Side-chain changes in a minibinder against a rubrerythrin domain

A surface that mixes nonpolar and charged groups poses a double problem: a binder must cover the hydrocarbon while accommodating the charges beside it. The site studied here, on a rubrerythrin diiron-binding domain-containing protein from Thermodesulfobacteriota, was of this kind. All structures and binding changes described here came from a computational model assessing predicted interfaces, and none was measured.

Target sequence: MDMFEFSIQMEKDAESLYRKMADEAPVEGIKKVLLMLAEDEVHHRVAIENLQKKLDVDPAPGTALDIKTVFDEMKDDKELTNISVDAVEDYQKAVEIEKRGMEFYQEKFSEADDPTSKKLFELLMKQETYHLRTVENLLEMVQNPSWWVENAEFNPTDSNSY

Starting binder, 94 residues: SSSSAALAAIMLEFAREQLVDEFESRYPGLDLDEFLERLERAESLEEAREIIRAEVRRMREEFGIDPDDLFYFILQALVFYRFAEELREARRRQ

In silico complex, binder last:
Amino acid sequence: MDMFEFSIQMEKDAESLYRKMADEAPVEGIKKVLLMLAEDEVHHRVAIENLQKKLDVDPAPGTALDIKTVFDEMKDDKELTNISVDAVEDYQKAVEIEKRGMEFYQEKFSEADDPTSKKLFELLMKQETYHLRTVENLLEMVQNPSWWVENAEFNPTDSNSY
Amino acid sequence: SSSSAALAAIMLEFAREQLVDEFESRYPGLDLDEFLERLERAESLEEAREIIRAEVRRMREEFGIDPDDLFYFILQALVFYRFAEELREARRRQ
Repeated sequence: MDMFEFSIQMEKDAESLYRKMADEAPVEGIKKVLLMLAEDEVHHRVAIENLQKKLDVDPAPGTALDIKTVFDEMKDDKELTNISVDAVEDYQKAVEIEKRGMEFYQEKFSEADDPTSKKLFELLMKQETYHLRTVENLLEMVQNPSWWVENAEFNPTDSNSY
Repeated sequence: SSSSAALAAIMLEFAREQLVDEFESRYPGLDLDEFLERLERAESLEEAREIIRAEVRRMREEFGIDPDDLFYFILQALVFYRFAEELREARRRQ
């Protein structure tokens, strides 16, 4: 699988994980954030697909691989996404996926010579880094729920702050 | 390394832009500059939380911010703080 197909699959896996986590989210505010992250992954995937189409008109030499073989290798990554669910484990997995995405797009940004590709990879690197910090904060909240419960104004559906 | 401080500075500015673009455009008259300057200088998570809590109360009382947006604002503000903390740490290593 070439880098576009690998990154597209990575974004799909991230989207699926975030939607699962949103279905299980304990509060509406967390659910909303997780659904927004899932939508961002959709936007990332679409942007990568569009770049792939432009480069197929003038493709870089030596980047083509046997798609079937590379796709089979990505199935092993899907096995990592099938871990039996503890909410904390899902957030930890999301952190790892975002770290991998951040590192991947940072590498692709440094390697890219085409201005369009370089601009996209820079944006994706920034967004994955932002997502990483967001999920790290969510993980901390899930692990320390007493902090969030005591701060009712962090949950706008809680009327105690009036 | 010096590239670590540069990345943290880039991400801090990106996080600032995310907050400003999302909330100032949605709530006319809202100005987050002073809040973000104070938050950038916070020296602990506990201090950052207090600054954010005060700003949430001000936004709710003065701008009638949509309750559904408050949690998202808090989370984005915490991301901004983490990049500010990372920048300070990176600069101390230099």

The binder's first helix lay against target Lys126, Gln127, Thr129 and Tyr130. Its fourth helix ran from a nonpolar patch around target Val33, Leu138 and Met141 to a polar stretch containing Arg133, Glu136 and Asn137. Each variant was made from the current lead, initially the starting design, and compared with it. All changes were in the binder.

(1) Ile74His + Arg82Asp made the modelled interaction much stronger. In the fourth helix, Arg82 had formed a salt bridge with target Glu136 but had also sat close to the like charge of Arg133. Asp82 gave up both contacts and kept the hydrogen bond to Asn137, while His74 lay against target Phe154 as isoleucine had. Relief of charge repulsion was a plausible cause, although neither change was tested alone. This variant became the current lead.

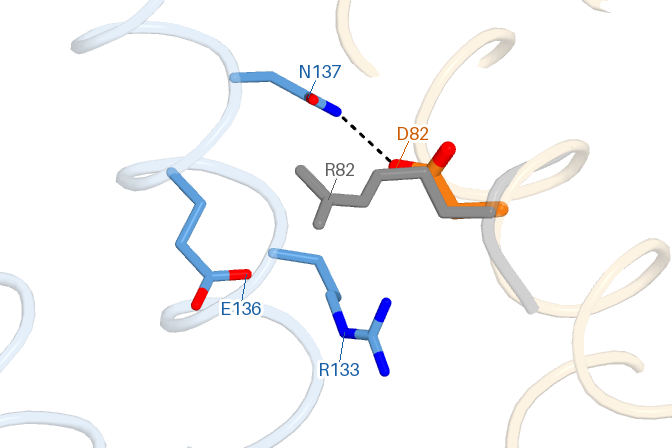
Arg82Asp beside target Arg133, Glu136 and Asn137, with the old side chain gray, the new one orange and target residues blue. Only one of the repeated predictions is pictured each time, with dashes for its possible hydrogen bonds; the description keeps to bonds found in a majority of the models.

(2) Arg26Trp + His74Ile was expected to give a weaker binder. Trp26, in the first helix, removed a positive charge near target Lys32 but only grazed Met36, and Ile74 retained the contact with Phe154. Losing the histidine or leaving a large ring mostly exposed may have been costly, but the contacts did not settle this.

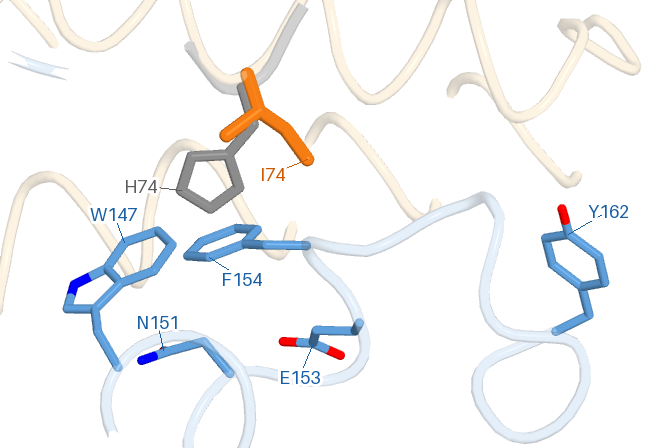
His74Ile with target Trp147, Asn151, Glu153, Phe154 and Tyr162.

(3) Met11Glu + Phe14Gln was predicted to destabilize the complex greatly, and no reliable binding arrangement emerged. Both original residues had rested on target Lys126 and Tyr130, with Met11 also reaching Thr129 and Phe14 reaching Gln127. Polar replacements were probably ill suited to covering the tyrosine ring and the hydrocarbon stem of the lysine.

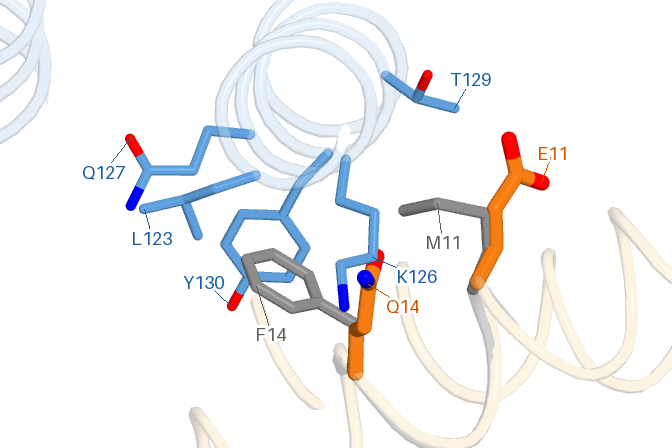
Met11Glu and Phe14Gln, laid onto the earlier design's pose, with target Leu123, Lys126, Gln127, Thr129 and Tyr130.

(4) With Arg26Glu + Phe71Glu, the modelled interaction became far weaker, and the binder's placement was uncertain. Phe71, in the fourth helix, had been surrounded by target Gly29, Ile30, Val33, Leu138, Met141, Trp147, Trp148 and Phe154. The cost of burying a carboxylate there likely outweighed any attraction between Glu26 and target Lys32.

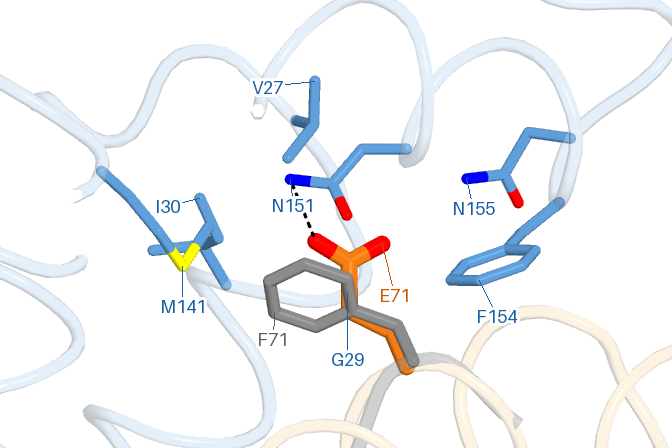
Phe71Glu with target Val27, Gly29, Ile30, Met141, Asn151, Phe154 and Asn155.

(5) Leu7Gln + Phe14Ile weakened the modelled interaction. Leu7 had only brushed target Met125, and Gln7 made no lasting contact. Ile14 stayed on Lys126 but no longer reached Gln127 or Tyr130, suggesting that a shorter, branched side chain could not replace the flat phenyl ring.

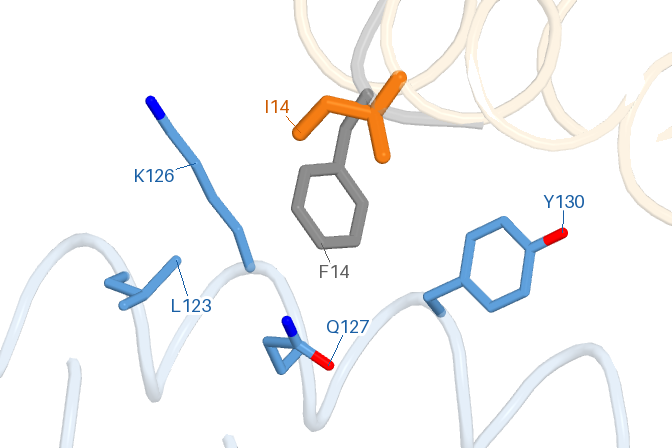
Phe14Ile with target Leu123, Lys126, Gln127 and Tyr130.

(6) Phe14Tyr + Leu70Gln was expected to be a much weaker binder, and the model could not dock it with confidence. Tyrosine added a hydroxyl to the ring that had lain against target Lys126, Gln127 and Tyr130, while glutamine replaced a leucine touching target Tyr162. Either polar group may have disturbed a nonpolar contact.

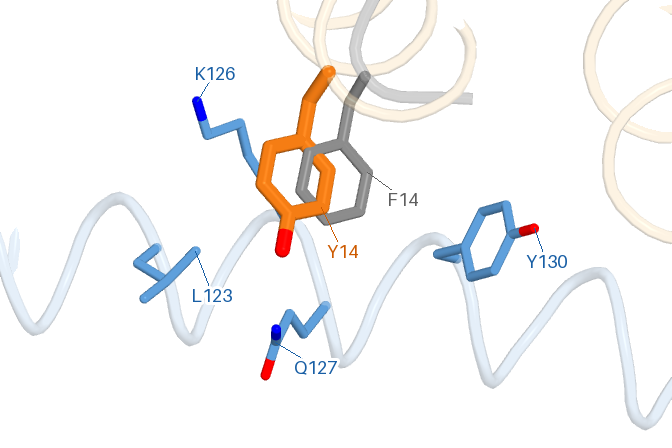
Phe14Tyr, laid onto the earlier design's pose, with target Leu123, Lys126, Gln127 and Tyr130.

(7) For Leu75Val + Val79Thr, the prediction was a strongly destabilized complex. In the middle of the fourth helix, the shorter Val75 kept target Val33, Leu138 and Met141 but lost Thr134 and Asn137. Thr79 stayed on Tyr130 and Arg133 and hydrogen-bonded to Asn137, yet it too lost Thr134. The new bond apparently did not compensate for thinner nonpolar packing, though the blame could not be divided.

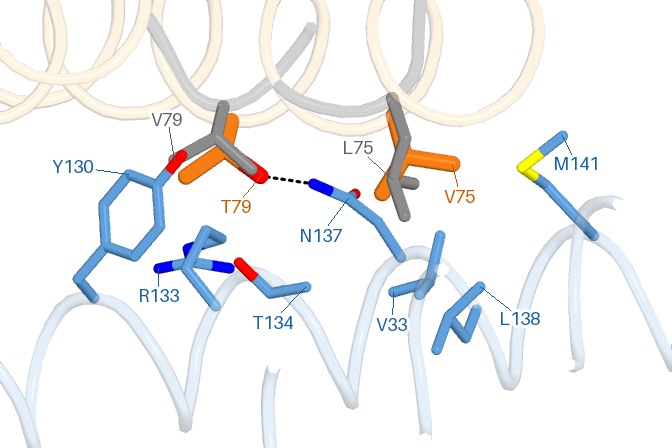
Leu75Val and Val79Thr with target Val33, Tyr130, Arg133, Thr134, Asn137, Leu138 and Met141.

(8) Ala15Thr + Asp68Glu + Phe83Asp left the modelled interaction much weaker. Thr15 scarcely met target Tyr130, on which alanine had rested, and the longer Glu68 lost a hydrogen bond to the backbone of target Gly29. Asp83 exchanged packing on Thr129 and Arg133 for a salt bridge to Arg133, while binder Glu86 lost its own bridge to that arginine. One ion pair thus seemed merely to replace another, at the expense of packing.

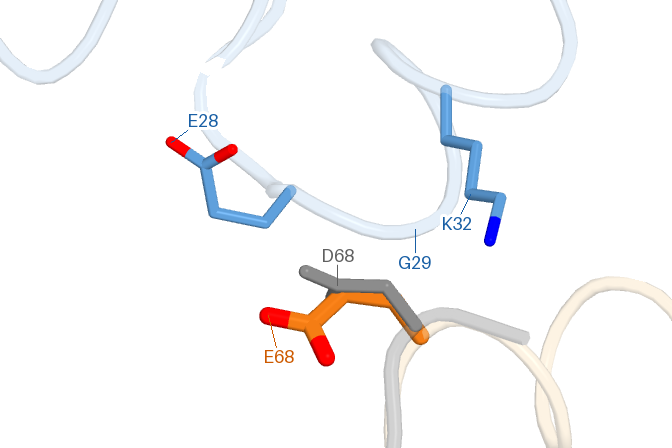
Asp68Glu with target Glu28, Gly29 and Lys32.

(9) Phe71Trp + Leu75Tyr + Phe83Met was predicted to destabilize the complex severely, leaving no dependable pose. Phe71 and Leu75 had shared the patch formed by target Val33, Leu138 and Met141, and enlarging both may have overfilled it. Methionine also removed the ring that had covered Thr129 and Arg133.

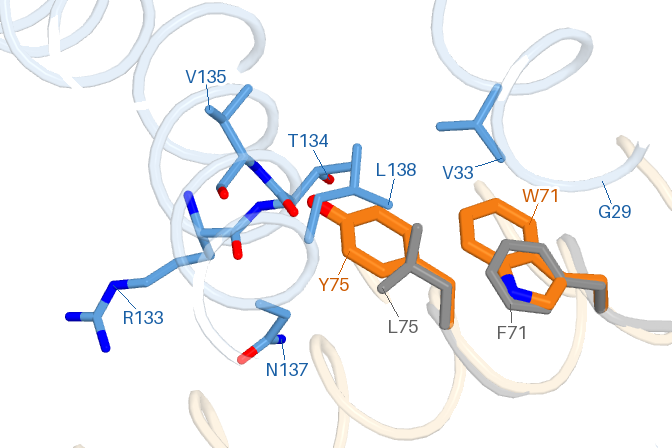
Phe71Trp and Leu75Tyr, laid onto the earlier design's pose, with target Gly29, Val33, Arg133, Thr134, Val135, Asn137 and Leu138.

(10) Leu75Asn + Gln76Met + Phe83Trp was expected to bind far more weakly, and its position on the target was unresolved. Asparagine brought an amide to the nonpolar patch, methionine could not reproduce the hydrogen bonds of Gln76 to target Tyr130 and Thr134, and tryptophan added bulk beside Arg133. Any of these could have contributed.

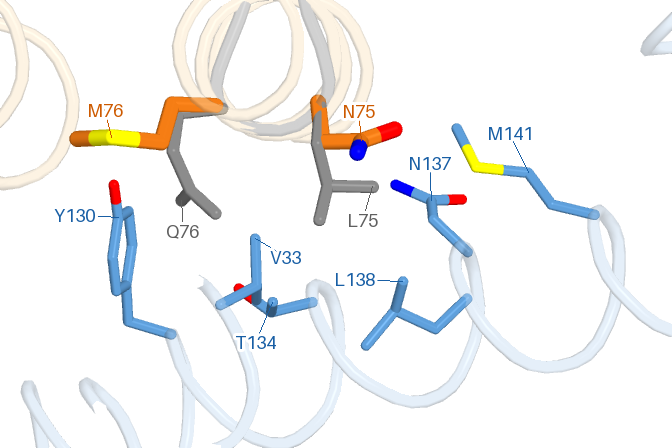
Leu75Asn and Gln76Met, laid onto the earlier design's pose, with target Val33, Tyr130, Thr134, Asn137, Leu138 and Met141.

(11) The modelled interaction of Ala15Ile + Gln18Arg + Leu70Met was much weaker. Ile15 and Arg18 still touched target Tyr130, and Met70 still touched Tyr162. However, binder Leu75 lost Thr134 and Asn137, and Val79 lost Tyr130. Extra bulk around Tyr130 may have eased the fourth helix away from the target.

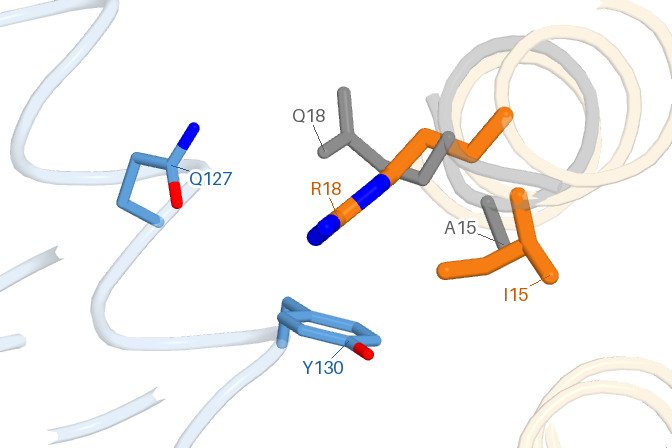
Ala15Ile and Gln18Arg with target Gln127 and Tyr130.

(12) His74Ile + Val79Ile + Asp82Ser brought a large predicted destabilization. Both isoleucines kept their predecessors' partners, but the binder shifted and Phe71 lost target Phe154. Ser82 hydrogen-bonded to Arg133 in place of Asn137. Removing the negative charge near Arg133 was one possible cause, and crowding by Ile79 another.

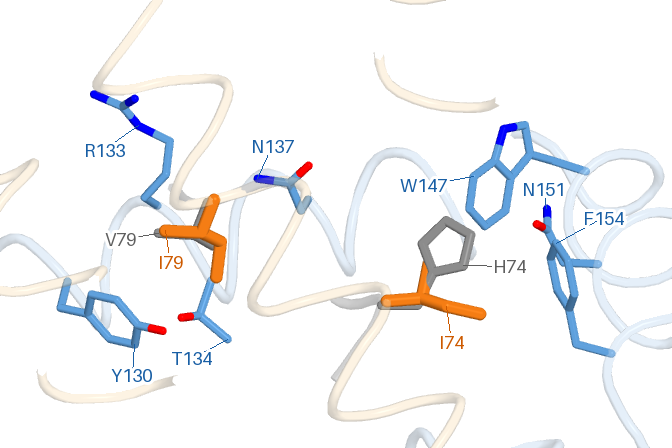
His74Ile and Val79Ile with target Tyr130, Arg133, Thr134, Asn137, Trp147, Asn151 and Phe154.

(13) Glu22Tyr + His74Ile left the modelled interaction essentially unchanged. Glu22, in the first helix, had no steady partner, whereas Tyr22 hydrogen-bonded to target Lys32 and lay on Met36. Ile74 reached Trp147 and Trp148 as well as Phe154, although binder Phe71 lost Phe154. Gains and losses may have cancelled, and the current lead was retained.

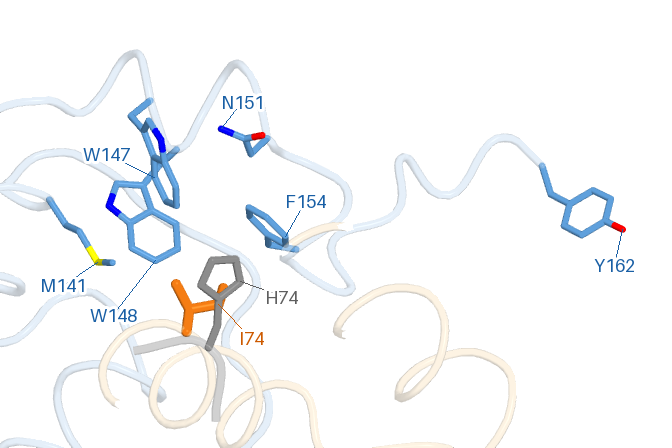
His74Ile with target Met141, Trp147, Trp148, Asn151, Phe154 and Tyr162.

(14) Pro67Glu + Tyr72Leu + Leu75Val was expected to be a stronger binder. Glu67 left target Tyr162 and lightly touched Glu153 and Phe154, and Leu72 covered Val33 and Met36 as tyrosine had. Val75 kept only Met141, and binder Gln76 lost its hydrogen bond to Tyr130. These contacts did not explain the gain, although leucine may have suited its aliphatic partners better. Since Leu75Val had also appeared in variant 7, its effect either depended on its neighbours or was masked by the accompanying changes. This variant became the current lead.

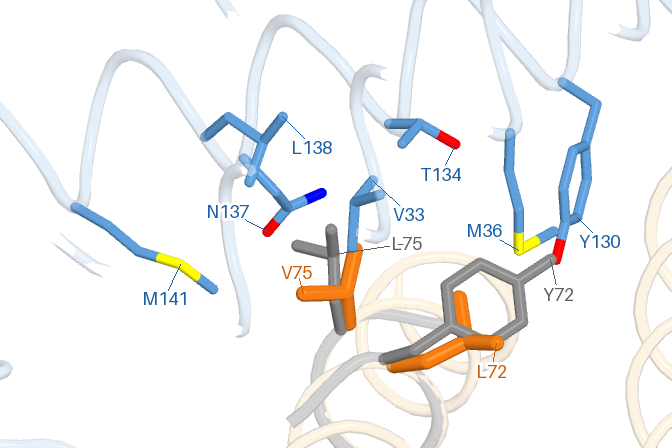
Tyr72Leu and Leu75Val with target Val33, Met36, Tyr130, Thr134, Asn137, Leu138 and Met141.

(15) Arg49Lys + Asp82Ser made the modelled interaction far weaker. Arg49, in the third helix, had no lasting target contact, and Lys49 only skimmed Glu150. Ser82 touched Arg133 but lost the hydrogen bond to Asn137, and farther along the helix Phe71 lost Leu138 and Leu70 lost Phe154. Together with variant 12, this suggested that the carboxylate of Asp82 was useful in itself, beyond having replaced an arginine.

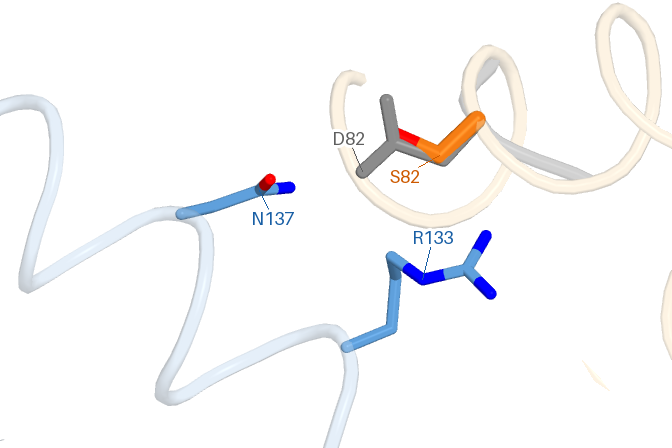
Asp82Ser with target Arg133 and Asn137.

(16) Glu67Pro + Asp68Gly + Val79Thr was predicted to destabilize the complex. Pro67 lay on target Glu153, and Gly68 shed both the packing against Glu28 and the like charge beside it. Thr79 hydrogen-bonded to Thr134 and Asn137 but, as in variant 7, no longer packed on Thr134. A hydroxyl again appeared a poor substitute for a methyl group, though glycine may also have loosened the helix.

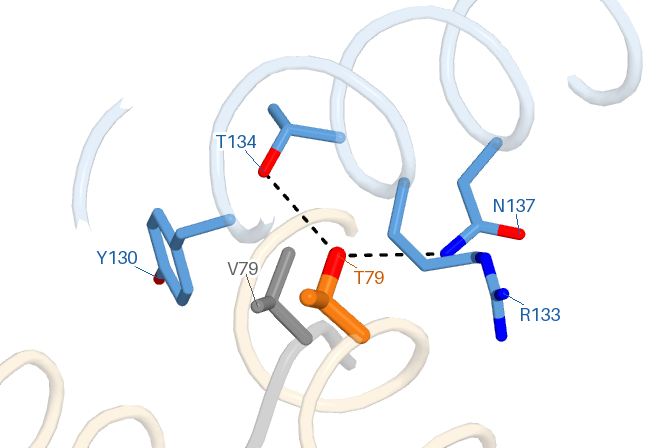
Val79Thr with target Tyr130, Arg133, Thr134 and Asn137.

(17) With Phe14Glu + Leu70Arg + Phe71Gln, a much weaker binder was expected, and no credible pose was found. Glutamate replaced the ring on target Tyr130, arginine replaced the leucine on Phe154, and glutamine replaced the ring in the nonpolar pocket. The binder had probably lost hydrophobic support in both contacting helices at once.

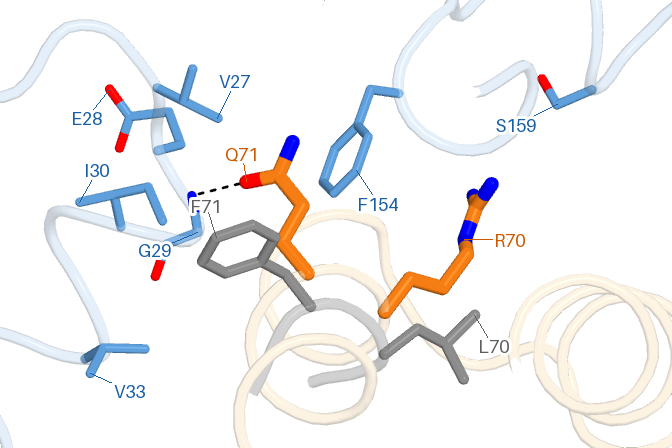
Leu70Arg and Phe71Gln with target Val27, Glu28, Gly29, Ile30, Val33, Phe154 and Ser159.

The best design overall was variant 14, carrying Pro67Glu + Tyr72Leu + Ile74His + Leu75Val + Arg82Asp. Its interface was modelled with confidence, and it was expected to be a much stronger binder than the starting design.

Final binder: SSSSAALAAIMLEFAREQLVDEFESRYPGLDLDEFLERLERAESLEEAREIIRAEVRRMREEFGIDEDDLFLFHVQALVFYDFAEELREARRRQ

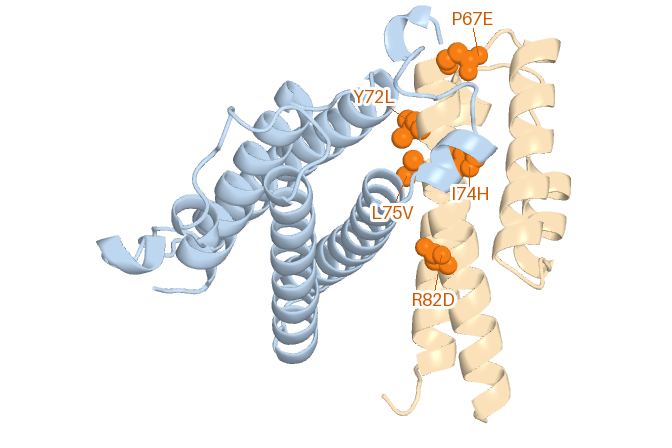
The whole final complex, with the target pale blue, the binder pale orange and side chains that differ from the start shown as orange spheres.

Because the changes came in groups, the preference at each position remained an inference. The predictions favored phenylalanine at two binder positions: 71, in the pocket lined by target Ile30, Val33, Leu138, Met141, Trp147, Trp148 and Phe154, and 14, against Lys126, Gln127 and Tyr130. Every variant that replaced either was expected to be weaker, even when the replacement was aromatic. Around these, the model favored nonpolar residues of moderate size: Met11 and Ala15 by target Tyr130, Leu70 on Phe154, Leu72 on Val33 and Met36, valine or leucine at 75, and Val79 on Thr134. Histidine at 74 was preferred only tentatively, since isoleucine was tolerated alongside Tyr22.

Near target Arg133, the predictions favored Phe83 for packing, Glu86 for a salt bridge and Asp82 for a complementary charge and a hydrogen bond to Asn137. They disfavored arginine or serine at 82, charged or polar groups in the nonpolar pocket, added bulk beside Tyr130, and new hydrogen bonds or salt bridges obtained at the cost of existing packing.